# An antibody Fv against a DUF1488 domain-containing protein

The surface of the DUF1488 domain-containing protein covered by this Fv is mostly helical, rich in charged side chains and bordered by loops. All structures here are models, and each verdict on binding is a computed prediction rather than a measurement.

Target sequence: MALLDPARQKLITVLDFPNPSRSYDASRHCVCFWGYDNSREITFMVDDAMLRNLQPGVGSDERSVLGVFDEFREKVLEIAKKQYVGGPQNRYSIS

Starting Fv: VH: QVQLVQSGAEVKKPGSSVKVSCKASGGTISSYRISWVRQAPGQGLEWMGGILPFAGITNYAQKFQGRVTITADESTSTAYMELSSLRSEDTAVYYCARKGGWGGLGLGIWGQGTMVTVSS VL: DIQMTQSPSTLSASVGDRVTITCRASRDIDKWLAWYQQKPGKAPKLLIYLADKLQSGVPSRFSGSGSGTEFTLTISSLQPDDFATYYCQQYFTLVFYTFGGGTKVEIK

In silico complex, binder last:
Amino acid sequence: MALLDPARQKLITVLDFPNPSRSYDASRHCVCFWGYDNSREITFMVDDAMLRNLQPGVGSDERSVLGVFDEFREKVLEIAKKQYVGGPQNRYSIS
Amino acid sequence: QVQLVQSGAEVKKPGSSVKVSCKASGGTISSYRISWVRQAPGQGLEWMGGILPFAGITNYAQKFQGRVTITADESTSTAYMELSSLRSEDTAVYYCARKGGWGGLGLGIWGQGTMVTVSS
Amino acid sequence: DIQMTQSPSTLSASVGDRVTITCRASRDIDKWLAWYQQKPGKAPKLLIYLADKLQSGVPSRFSGSGSGTEFTLTISSLQPDDFATYYCQQYFTLVFYTFGGGTKVEIK
Repeated sequence: MALLDPARQKLITVLDFPNPSRSYDASRHCVCFWGYDNSREITFMVDDAMLRNLQPGVGSDERSVLGVFDEFREKVLEIAKKQYVGGPQNRYSIS
Repeated sequence: QVQLVQSGAEVKKPGSSVKVSCKASGGTISSYRISWVRQAPGQGLEWMGGILPFAGITNYAQKFQGRVTITADESTSTAYMELSSLRSEDTAVYYCARKGGWGGLGLGIWGQGTMVTVSS
Repeated sequence: DIQMTQSPSTLSASVGDRVTITCRASRDIDKWLAWYQQKPGKAPKLLIYLADKLQSGVPSRFSGSGSGTEFTLTISSLQPDDFATYYCQQYFTLVFYTFGGGTKVEIK
């Protein structure tokens, strides 16, 4: 009886965000943040543009972009969890 | 721990304005949206609007658009709500609130409330 | 505007009862819903966020469920401290919020 329930497979995923750390990468115009699949670190990069779309009218400077990330963190983390597929890929872009 | 401390009770005449302050102590207001919520005596909670202080961006409930002005001063860690053209129906307790931290998603931190009484 | 309809408006219950309060959104808000408790003369207290996540320090007898347009707050065994008014609140956009009309839980 080997029918795998897709919902049960999702429940097995262990991607976790144990702390609120993030950093701004000015050269890539993104905010970097990290999730963990057990001990394996997964890097996520969310575009400045995507963040500014969440809060129209905010500036493009590092403080503003990090402030929007912090305000909208939980929505960004939900997107990251949905994009994560496991396997060998350990870097993901969110745009 | 961050606390939101509001200005004291006010008695106002119809047609005037009131400005309520909300000061963060033990932290900053800069990174967190500050919401204003009112409650008339015996009534429910009513969201009025909010501000994202570091950007100066405000959003208002349609009912209050044109009468409410929300501002913030990052240097004093203080947000303000001004309601103009007051009517007796504006008699209420006015609260400021924000989420409880960078992981909290609901309004976990509330001011003590400011009673505004509008009477002739 | 997203309207939140909360029912019942008033509920009489005894200590030990299982209490269920419902909240309906006028559109799909996914799981972006919070529940608050308020006692007379005091500011609201956050109980539940993201529909089903318990705020730190809130007793485990409180639970939330639902997604989309229908949400439920449950108190599994009502305690004397739980006689209060309860509000749901949507925060779908993180920018515009709406509260339900409230449910007053009274001693039977």

Numbering is sequential along each chain. Binder residues are marked VH or VL, and unmarked residues belong to the target. Each step was built on and compared with the reference, the best design up to that point.

## CDR-H2 and the loop around Gln55

In the first step, VH Ile57→Val in CDR-H2 was predicted to bind far better. Isoleucine had rested against Gln55, Gly57 and Val58. Valine kept Gly57 and Val58 but withdrew from Gln55, which gained a hydrogen bond from VH Asn59. Trimming one carbon may have let that polar pair settle. This design became the reference.

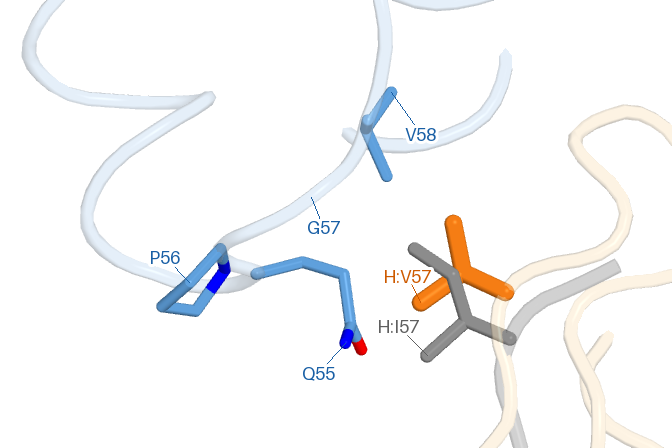
VH Ile57→Val beside target Gln55, Pro56, Gly57 and Val58, with the old side chain gray, the new one orange and the target blue. Each close-up shows one of several predicted models, with close polar atoms joined by dashes; the description keeps to bonds found in a majority of the models.

VH Leu52→Ile, in the same CDR, was predicted to weaken binding greatly. Leucine had touched Gln55 and Glu71, whereas the variant could not be placed reliably on the target. Since the side chains are isomers, shape was the likely issue: isoleucine branches closer to the backbone. Leucine stayed.

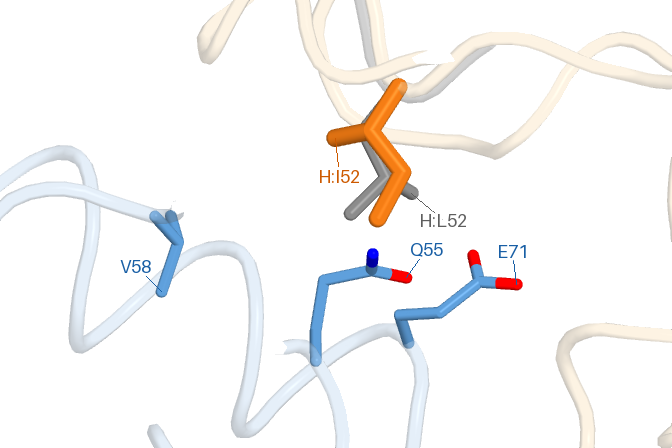
VH Leu52→Ile with target Gln55, Val58 and Glu71.

With VH Ala55→Ser + VL Thr93→Asp + VL Phe96→Leu, predicted binding improved. In CDR-H2, serine only grazed Val58 and Ser64, where alanine had sat against Val58. Neither new CDR-L3 residue held a lasting contact. VH Val57 reached Gln55, and VL Leu94 gained Leu54, but CDR-L3 lost contacts with Phe72 and Lys75. These mixed shifts did not explain the gain. All three replacements entered the reference.

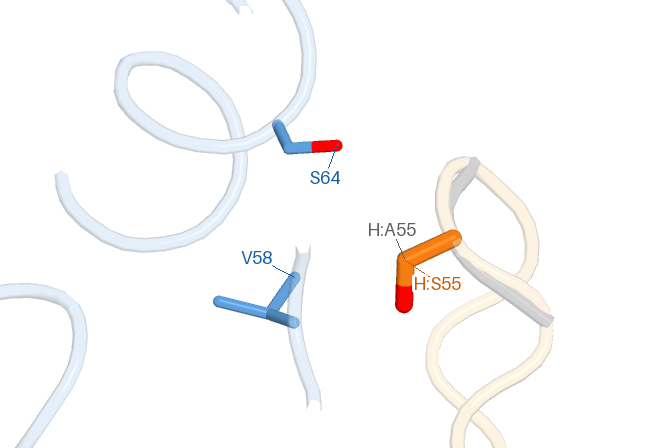
VH Ala55→Ser near target Val58 and Ser64.

## CDR-H3 and CDR-L3 along the helix

VH Tyr32→Trp + VH Gly101→Phe + VL Leu94→Ala was predicted to bind worse. The CDR-H1 tryptophan kept tyrosine's contact with Glu71 but lost Asp70, and the CDR-H3 phenylalanine found no steady partner. In CDR-L3, alanine retained Phe72 but fell short of Leu54. Reduced nonpolar cover may have contributed, though no replacement was tested alone. None was kept.

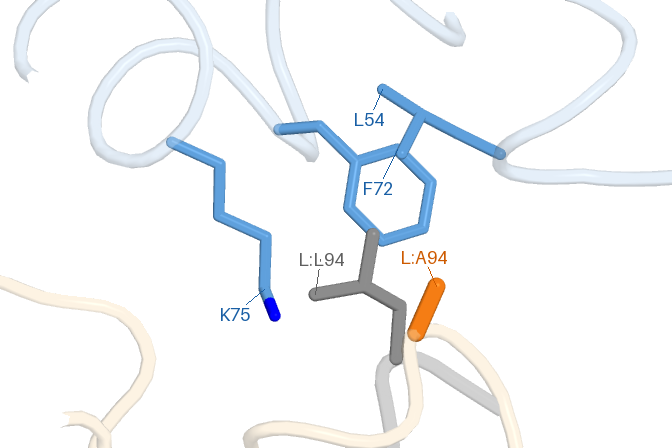
VL Leu94→Ala with target Leu54, Phe72 and Lys75.

VH Ser55→Ala + VH Gly103→Asn was predicted to strengthen binding. The restored alanine again met Val58, a natural partner for a methyl group. In CDR-H3, asparagine only brushed Glu74, and the backbone hydrogen bonds from VH positions 103 and 104 to that residue disappeared. Meanwhile, VL Leu50 gained Glu78 and VL Leu94 regained Lys75. The added packing may have outweighed the lost bonds. Both replacements were carried forward, with their separate effects unknown.

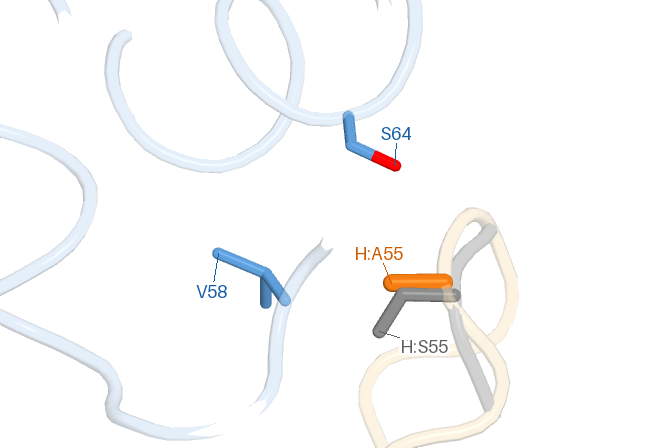
VH Ser55→Ala near target Val58 and Ser64.

VL Phe92→Glu in CDR-L3 left predicted binding essentially unchanged. Phenylalanine had no persistent contact in the reference, and glutamate merely skimmed Lys75. An opposite charge nearby, without a salt bridge, apparently added little, and the reference stood.

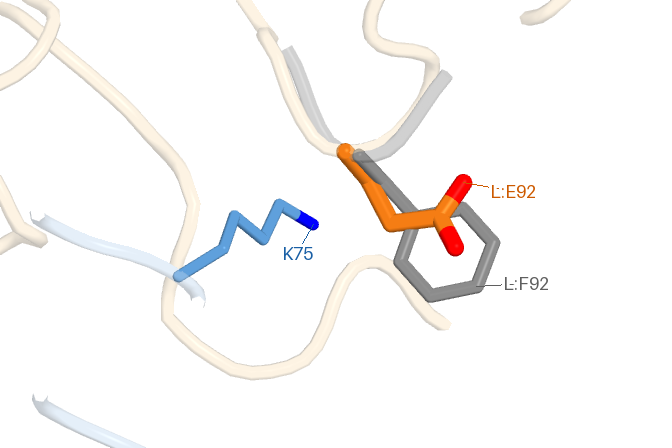
VL Phe92→Glu beside target Lys75.

## Across the VH and VL footprints

Predicted binding fell sharply with VH Leu52→Gly + VH Gly104→Asn + VL Tyr97→Phe. Glycine all but gave up leucine's contact with Gln55. The CDR-H3 asparagine stayed marginal to Glu74, and CDR-L3 lost a faint touch on Glu71. VH Tyr32 also left Asp70 and Glu71. Together with the isoleucine result, this suggested that leucine helped seat VH, although the other replacements could share the blame. The set was dropped.

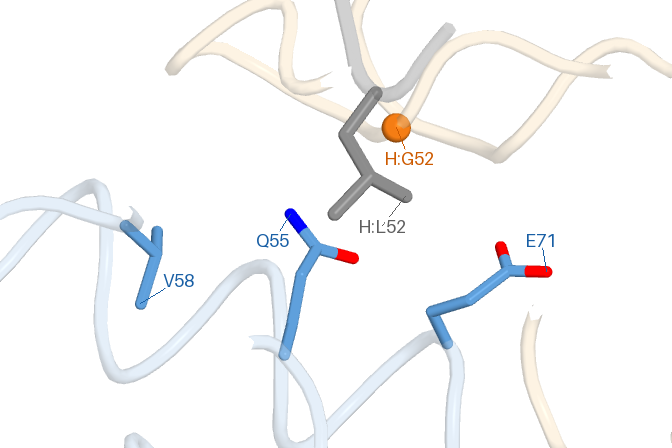
VH Leu52→Gly with target Gln55, Val58 and Glu71.

VH Ser30→Tyr + VH Gly104→Leu + VL Trp32→Thr was also predicted to bind much worse, and was discarded. No dependable complex emerged. The CDR-H1 serine and CDR-H3 glycine had only skirted Arg63 and Glu74, respectively, while the CDR-L1 tryptophan had spanned Glu74, Lys75 and Glu78. A broad ring can cover the carbon stems of such charged residues, so its loss was one plausible cause, and crowding by the larger newcomers another.

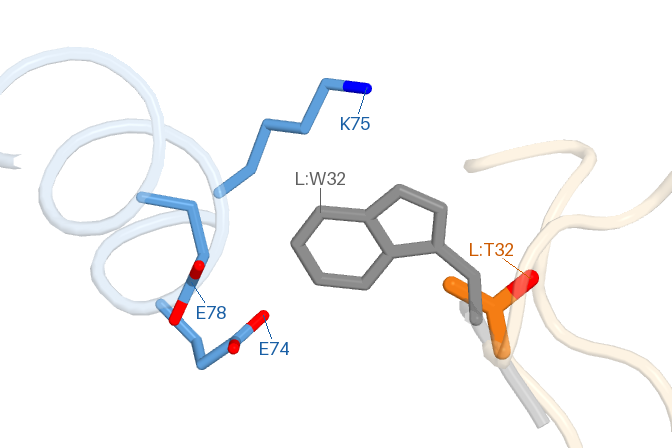
VL Trp32→Thr with target Glu74, Lys75 and Glu78.

For VH Ala55→Val + VL Val95→Ser, predicted binding was reduced. The new valine reached Ser64 as well as Val58, but neighboring VH Phe54 shifted from Ser64 and Val68 toward Arg63. The CDR-L3 serine lost a light touch on Leu54 and Gln55. Extra bulk at VH position 55 may have displaced the ring. Neither replacement was retained.

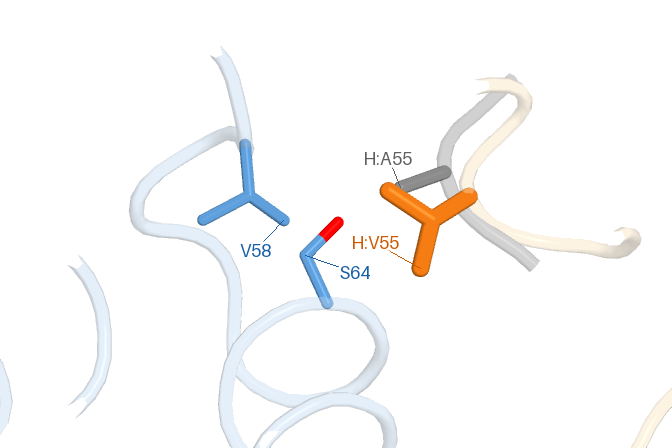
VH Ala55→Val near target Val58 and Ser64.

## The CDR-H3 tip and CDR-H1

VH Trp102→Val was predicted to weaken binding. At the tip of CDR-H3, tryptophan had lain across Pro18, Asn19, Pro20 and Arg73, with a backbone hydrogen bond to Arg73. Valine reached only Pro20. Flat aromatic rings pair well with proline and arginine, and a new hydrogen bond from VH Asn103 to Arg73 evidently did not compensate. Tryptophan remained.

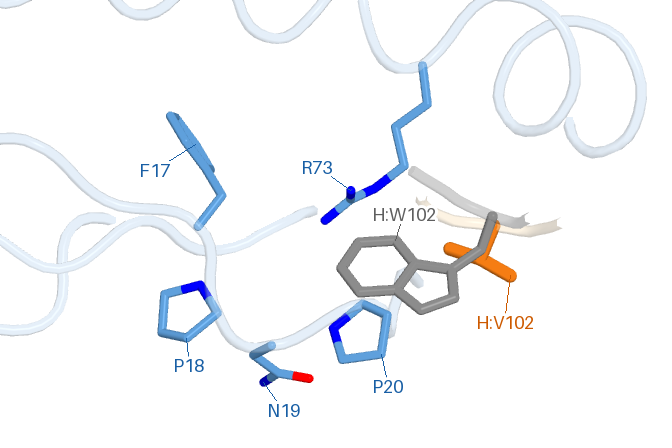
VH Trp102→Val with target Phe17, Pro18, Asn19, Pro20 and Arg73.

VH Trp102→Ile + VL Leu94→Tyr brought a large drop in predicted binding. Isoleucine held Pro20 and Arg73 but lost Pro18, Asn19 and the backbone bond. Tyrosine met the same Leu54, Phe72 and Lys75 as leucine had. Even with a salt bridge gained between VH Arg33 and Glu71, an aliphatic tip again seemed a poor substitute, though the tyrosine's share was unknown. The reference was unaltered.

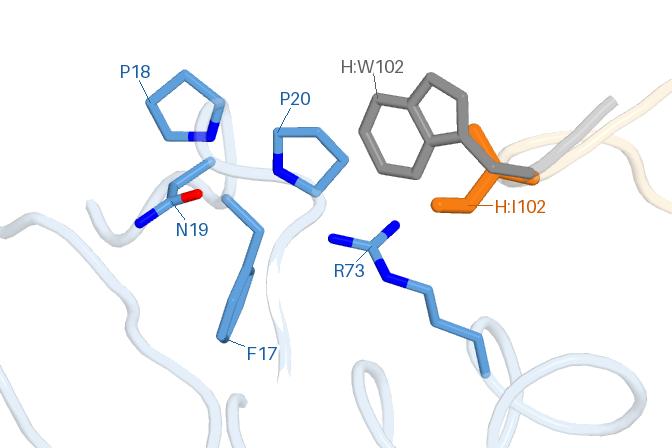
VH Trp102→Ile with target Phe17, Pro18, Asn19, Pro20 and Arg73.

The CDR-H1 replacement VH Tyr32→Pro was predicted to bind far worse and was not adopted. Tyrosine had covered Asp70 and Glu71, but proline scarcely reached Glu71. The losses spread: VH Phe54 left Val68, VH Val57 left Val58, and VH Lys99 no longer lay against Glu71. Proline both removes the aromatic ring and constrains the backbone, which may have unsettled the neighboring loops.

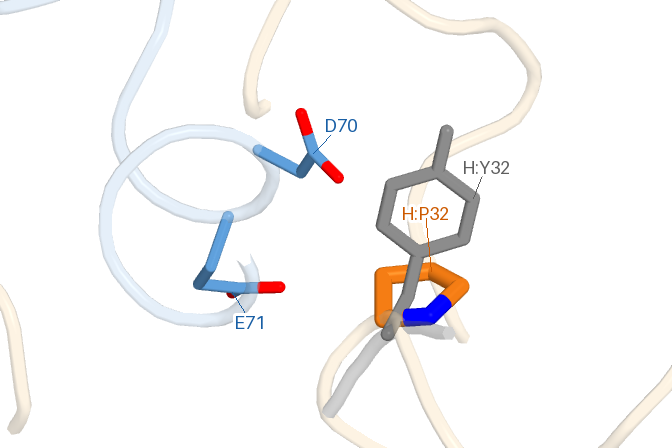
VH Tyr32→Pro beside target Asp70 and Glu71.

## CDR-H2 and CDR-H3 at opposite edges

With VH Phe54→Tyr + VH Asn103→Ala, predicted binding declined. At the tip of CDR-H2, phenylalanine had nestled against Ser64, Gly67 and Val68, where glycine leaves room for a ring on the helix. Tyrosine kept Gly67 but traded the others for Arg63, perhaps to accommodate its hydroxyl. Alanine, like asparagine, hardly engaged Glu74. The pair was set aside.

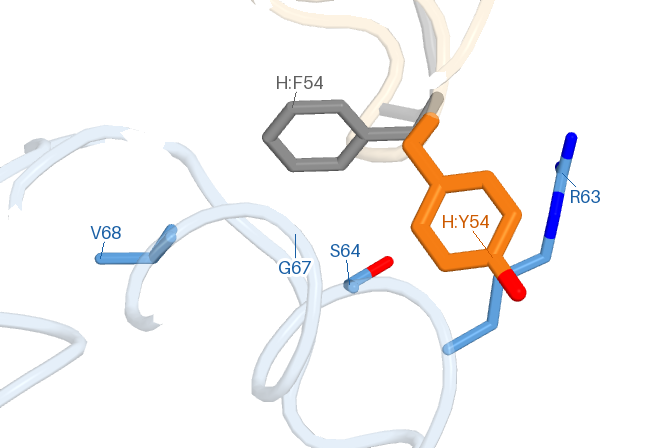
VH Phe54→Tyr with target Arg63, Ser64, Gly67 and Val68.

VH Trp102→Ile + VH Leu105→Phe + VL Trp32→Arg was predicted to weaken binding severely. The model gave no trustworthy pose, so new contacts could not be read. The step removed both the tryptophan over Pro20 and the one over Lys75 and Glu78, and it changed a CDR-H3 leucine resting on Glu74. Losing both broad rings was a plausible cause. Nothing was carried forward.

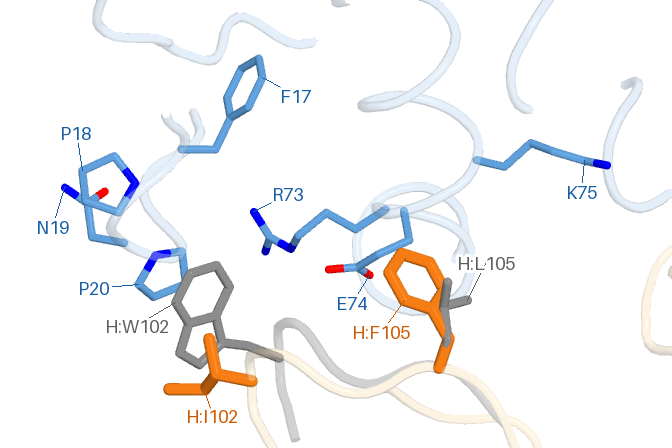
VH Trp102→Ile + VH Leu105→Phe laid onto the earlier design's pose, with target Pro18, Asn19, Pro20, Arg73, Glu74 and Lys75.

VH Val57→Leu was predicted to bind worse, so valine stayed. Leucine added Gly57 to valine's contacts with Gln55 and Val58, but VH Ala55 lost Val58. Both isoleucine and leucine had now trailed valine, suggesting limited room beside this target loop.

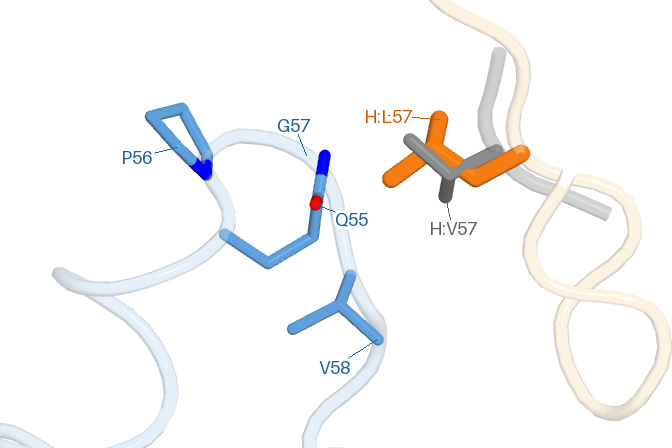
VH Val57→Leu beside target Gln55, Pro56, Gly57 and Val58.

VH Phe54→His reduced predicted binding. Histidine hydrogen-bonded to Arg63 through side chain and backbone and kept Gly67, yet abandoned Ser64 and Val68. As in the tyrosine variant, VH Tyr32 lost Glu71 and VH Leu52 lost Gln55. Polar bonds to an arginine apparently could not replace the original nonpolar fit, and phenylalanine was retained.

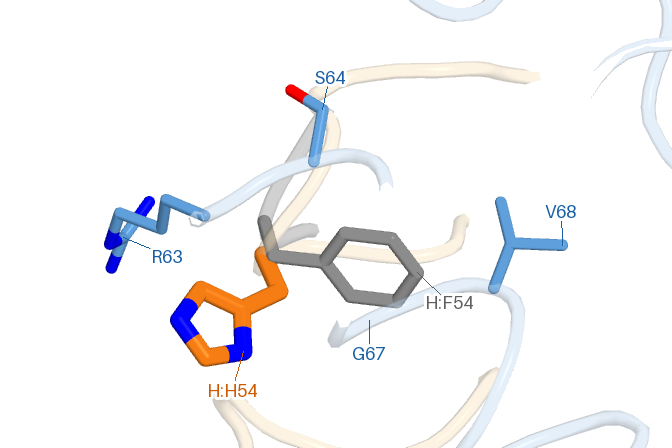
VH Phe54→His with target Arg63, Ser64, Gly67 and Val68.

VH Phe54→Trp + VH Asn59→Tyr + VL Lys31→Ala was predicted to bind much worse. Tryptophan kept phenylalanine's partners, added Arg63 and Glu71, and hydrogen-bonded to the Ser64 backbone. The CDR-H2 tyrosine leaned on Gln55, exchanging asparagine's hydrogen bond there for one to the Pro56 backbone. In CDR-L1, alanine removed the salt bridge to Glu78. The lost polar pairings or an oversized ring could each have contributed. None of the three was kept.

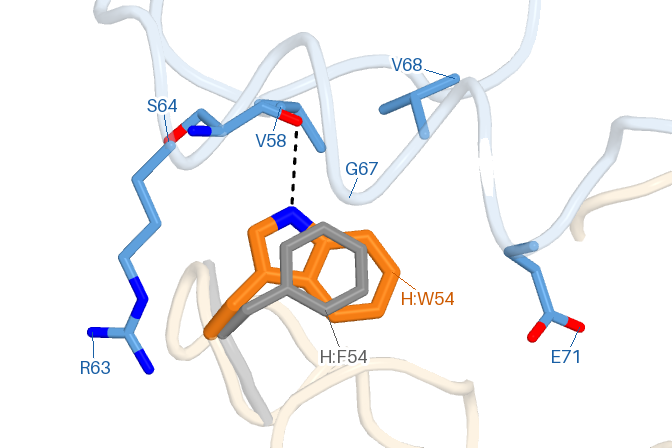
VH Phe54→Trp with target Val58, Arg63, Ser64, Gly67, Val68 and Glu71.

After VH Asn59→Thr + VH Asn103→Arg, predicted binding was about the same. Threonine preserved the hydrogen bond to Gln55. Arginine reached much farther than asparagine, forming a salt bridge with Glu74, touching Leu77 and hydrogen-bonding to the Phe17 backbone. However, it approached the like charge of Lys81, and VL Trp32 lost Glu74. Gains and costs may have canceled, and the reference did not change.

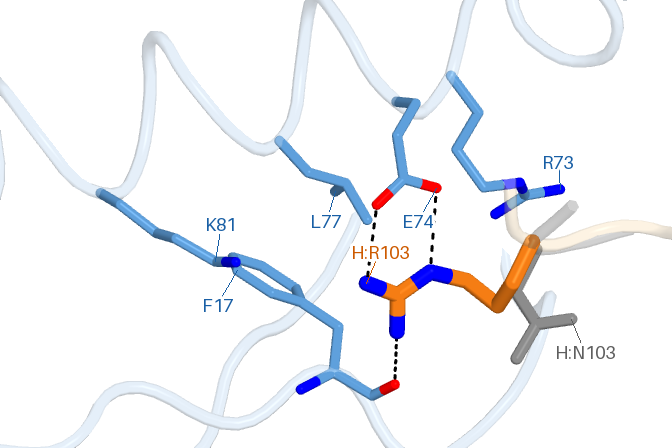
VH Asn103→Arg with target Phe17, Arg73, Glu74, Leu77 and Lys81.

## The whole interface

The best design was the reference set in the fifth step. It differed from the start by VH Ile57→Val + VH Gly103→Asn + VL Thr93→Asp + VL Phe96→Leu. It was predicted to bind far better than the starting Fv, and its interface was modeled with confidence.

Final Fv: VH: QVQLVQSGAEVKKPGSSVKVSCKASGGTISSYRISWVRQAPGQGLEWMGGILPFAGVTNYAQKFQGRVTITADESTSTAYMELSSLRSEDTAVYYCARKGGWNGLGLGIWGQGTMVTVSS VL: DIQMTQSPSTLSASVGDRVTITCRASRDIDKWLAWYQQKPGKAPKLLIYLADKLQSGVPSRFSGSGSGTEFTLTISSLQPDDFATYYCQQYFDLVLYTFGGGTKVEIK

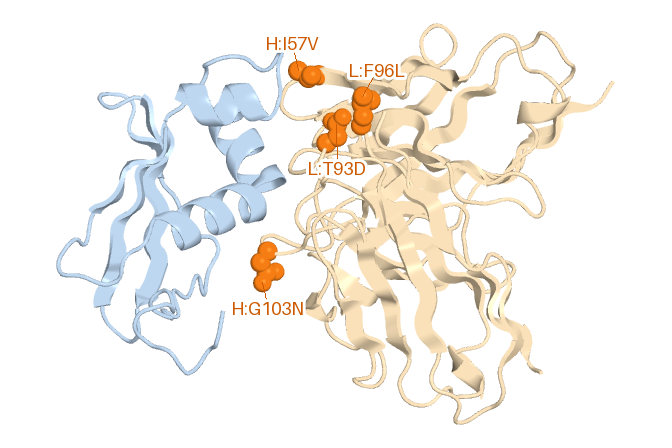
The final complex, with the target pale blue, the binder pale orange and side chains that differ from the start as orange spheres.

Single replacements gave the firmest picture of what the predictions favored. The target loop from Gln55 to Val58 suited a compact valine at VH position 57 and leucine at VH position 52. Along the helix, the predictions preferred a nonpolar ring, VH Phe54, over Ser64, Gly67 and Val68, and VH Tyr32 over Asp70 and Glu71. The patch formed by Pro18, Asn19, Pro20 and Arg73 called for the broad face of VH Trp102.

Combined steps gave weaker support for VL Trp32 across Glu74, Lys75 and Glu78, VL Leu94 against Leu54 and Phe72, and a small residue at VH position 55. They also pointed to a hydrogen-bonding partner for Gln55 at VH position 59 and to VL Lys31 opposite Glu78. VL position 92 tolerated a very different side chain.

The predictions disfavored shrinking either tryptophan, putting proline at VH position 32, enlarging VH Val57, and exchanging VH Phe54 for a more polar ring. Extra hydrogen bonds or salt bridges brought no predicted gain in the variants that gave up these close fits.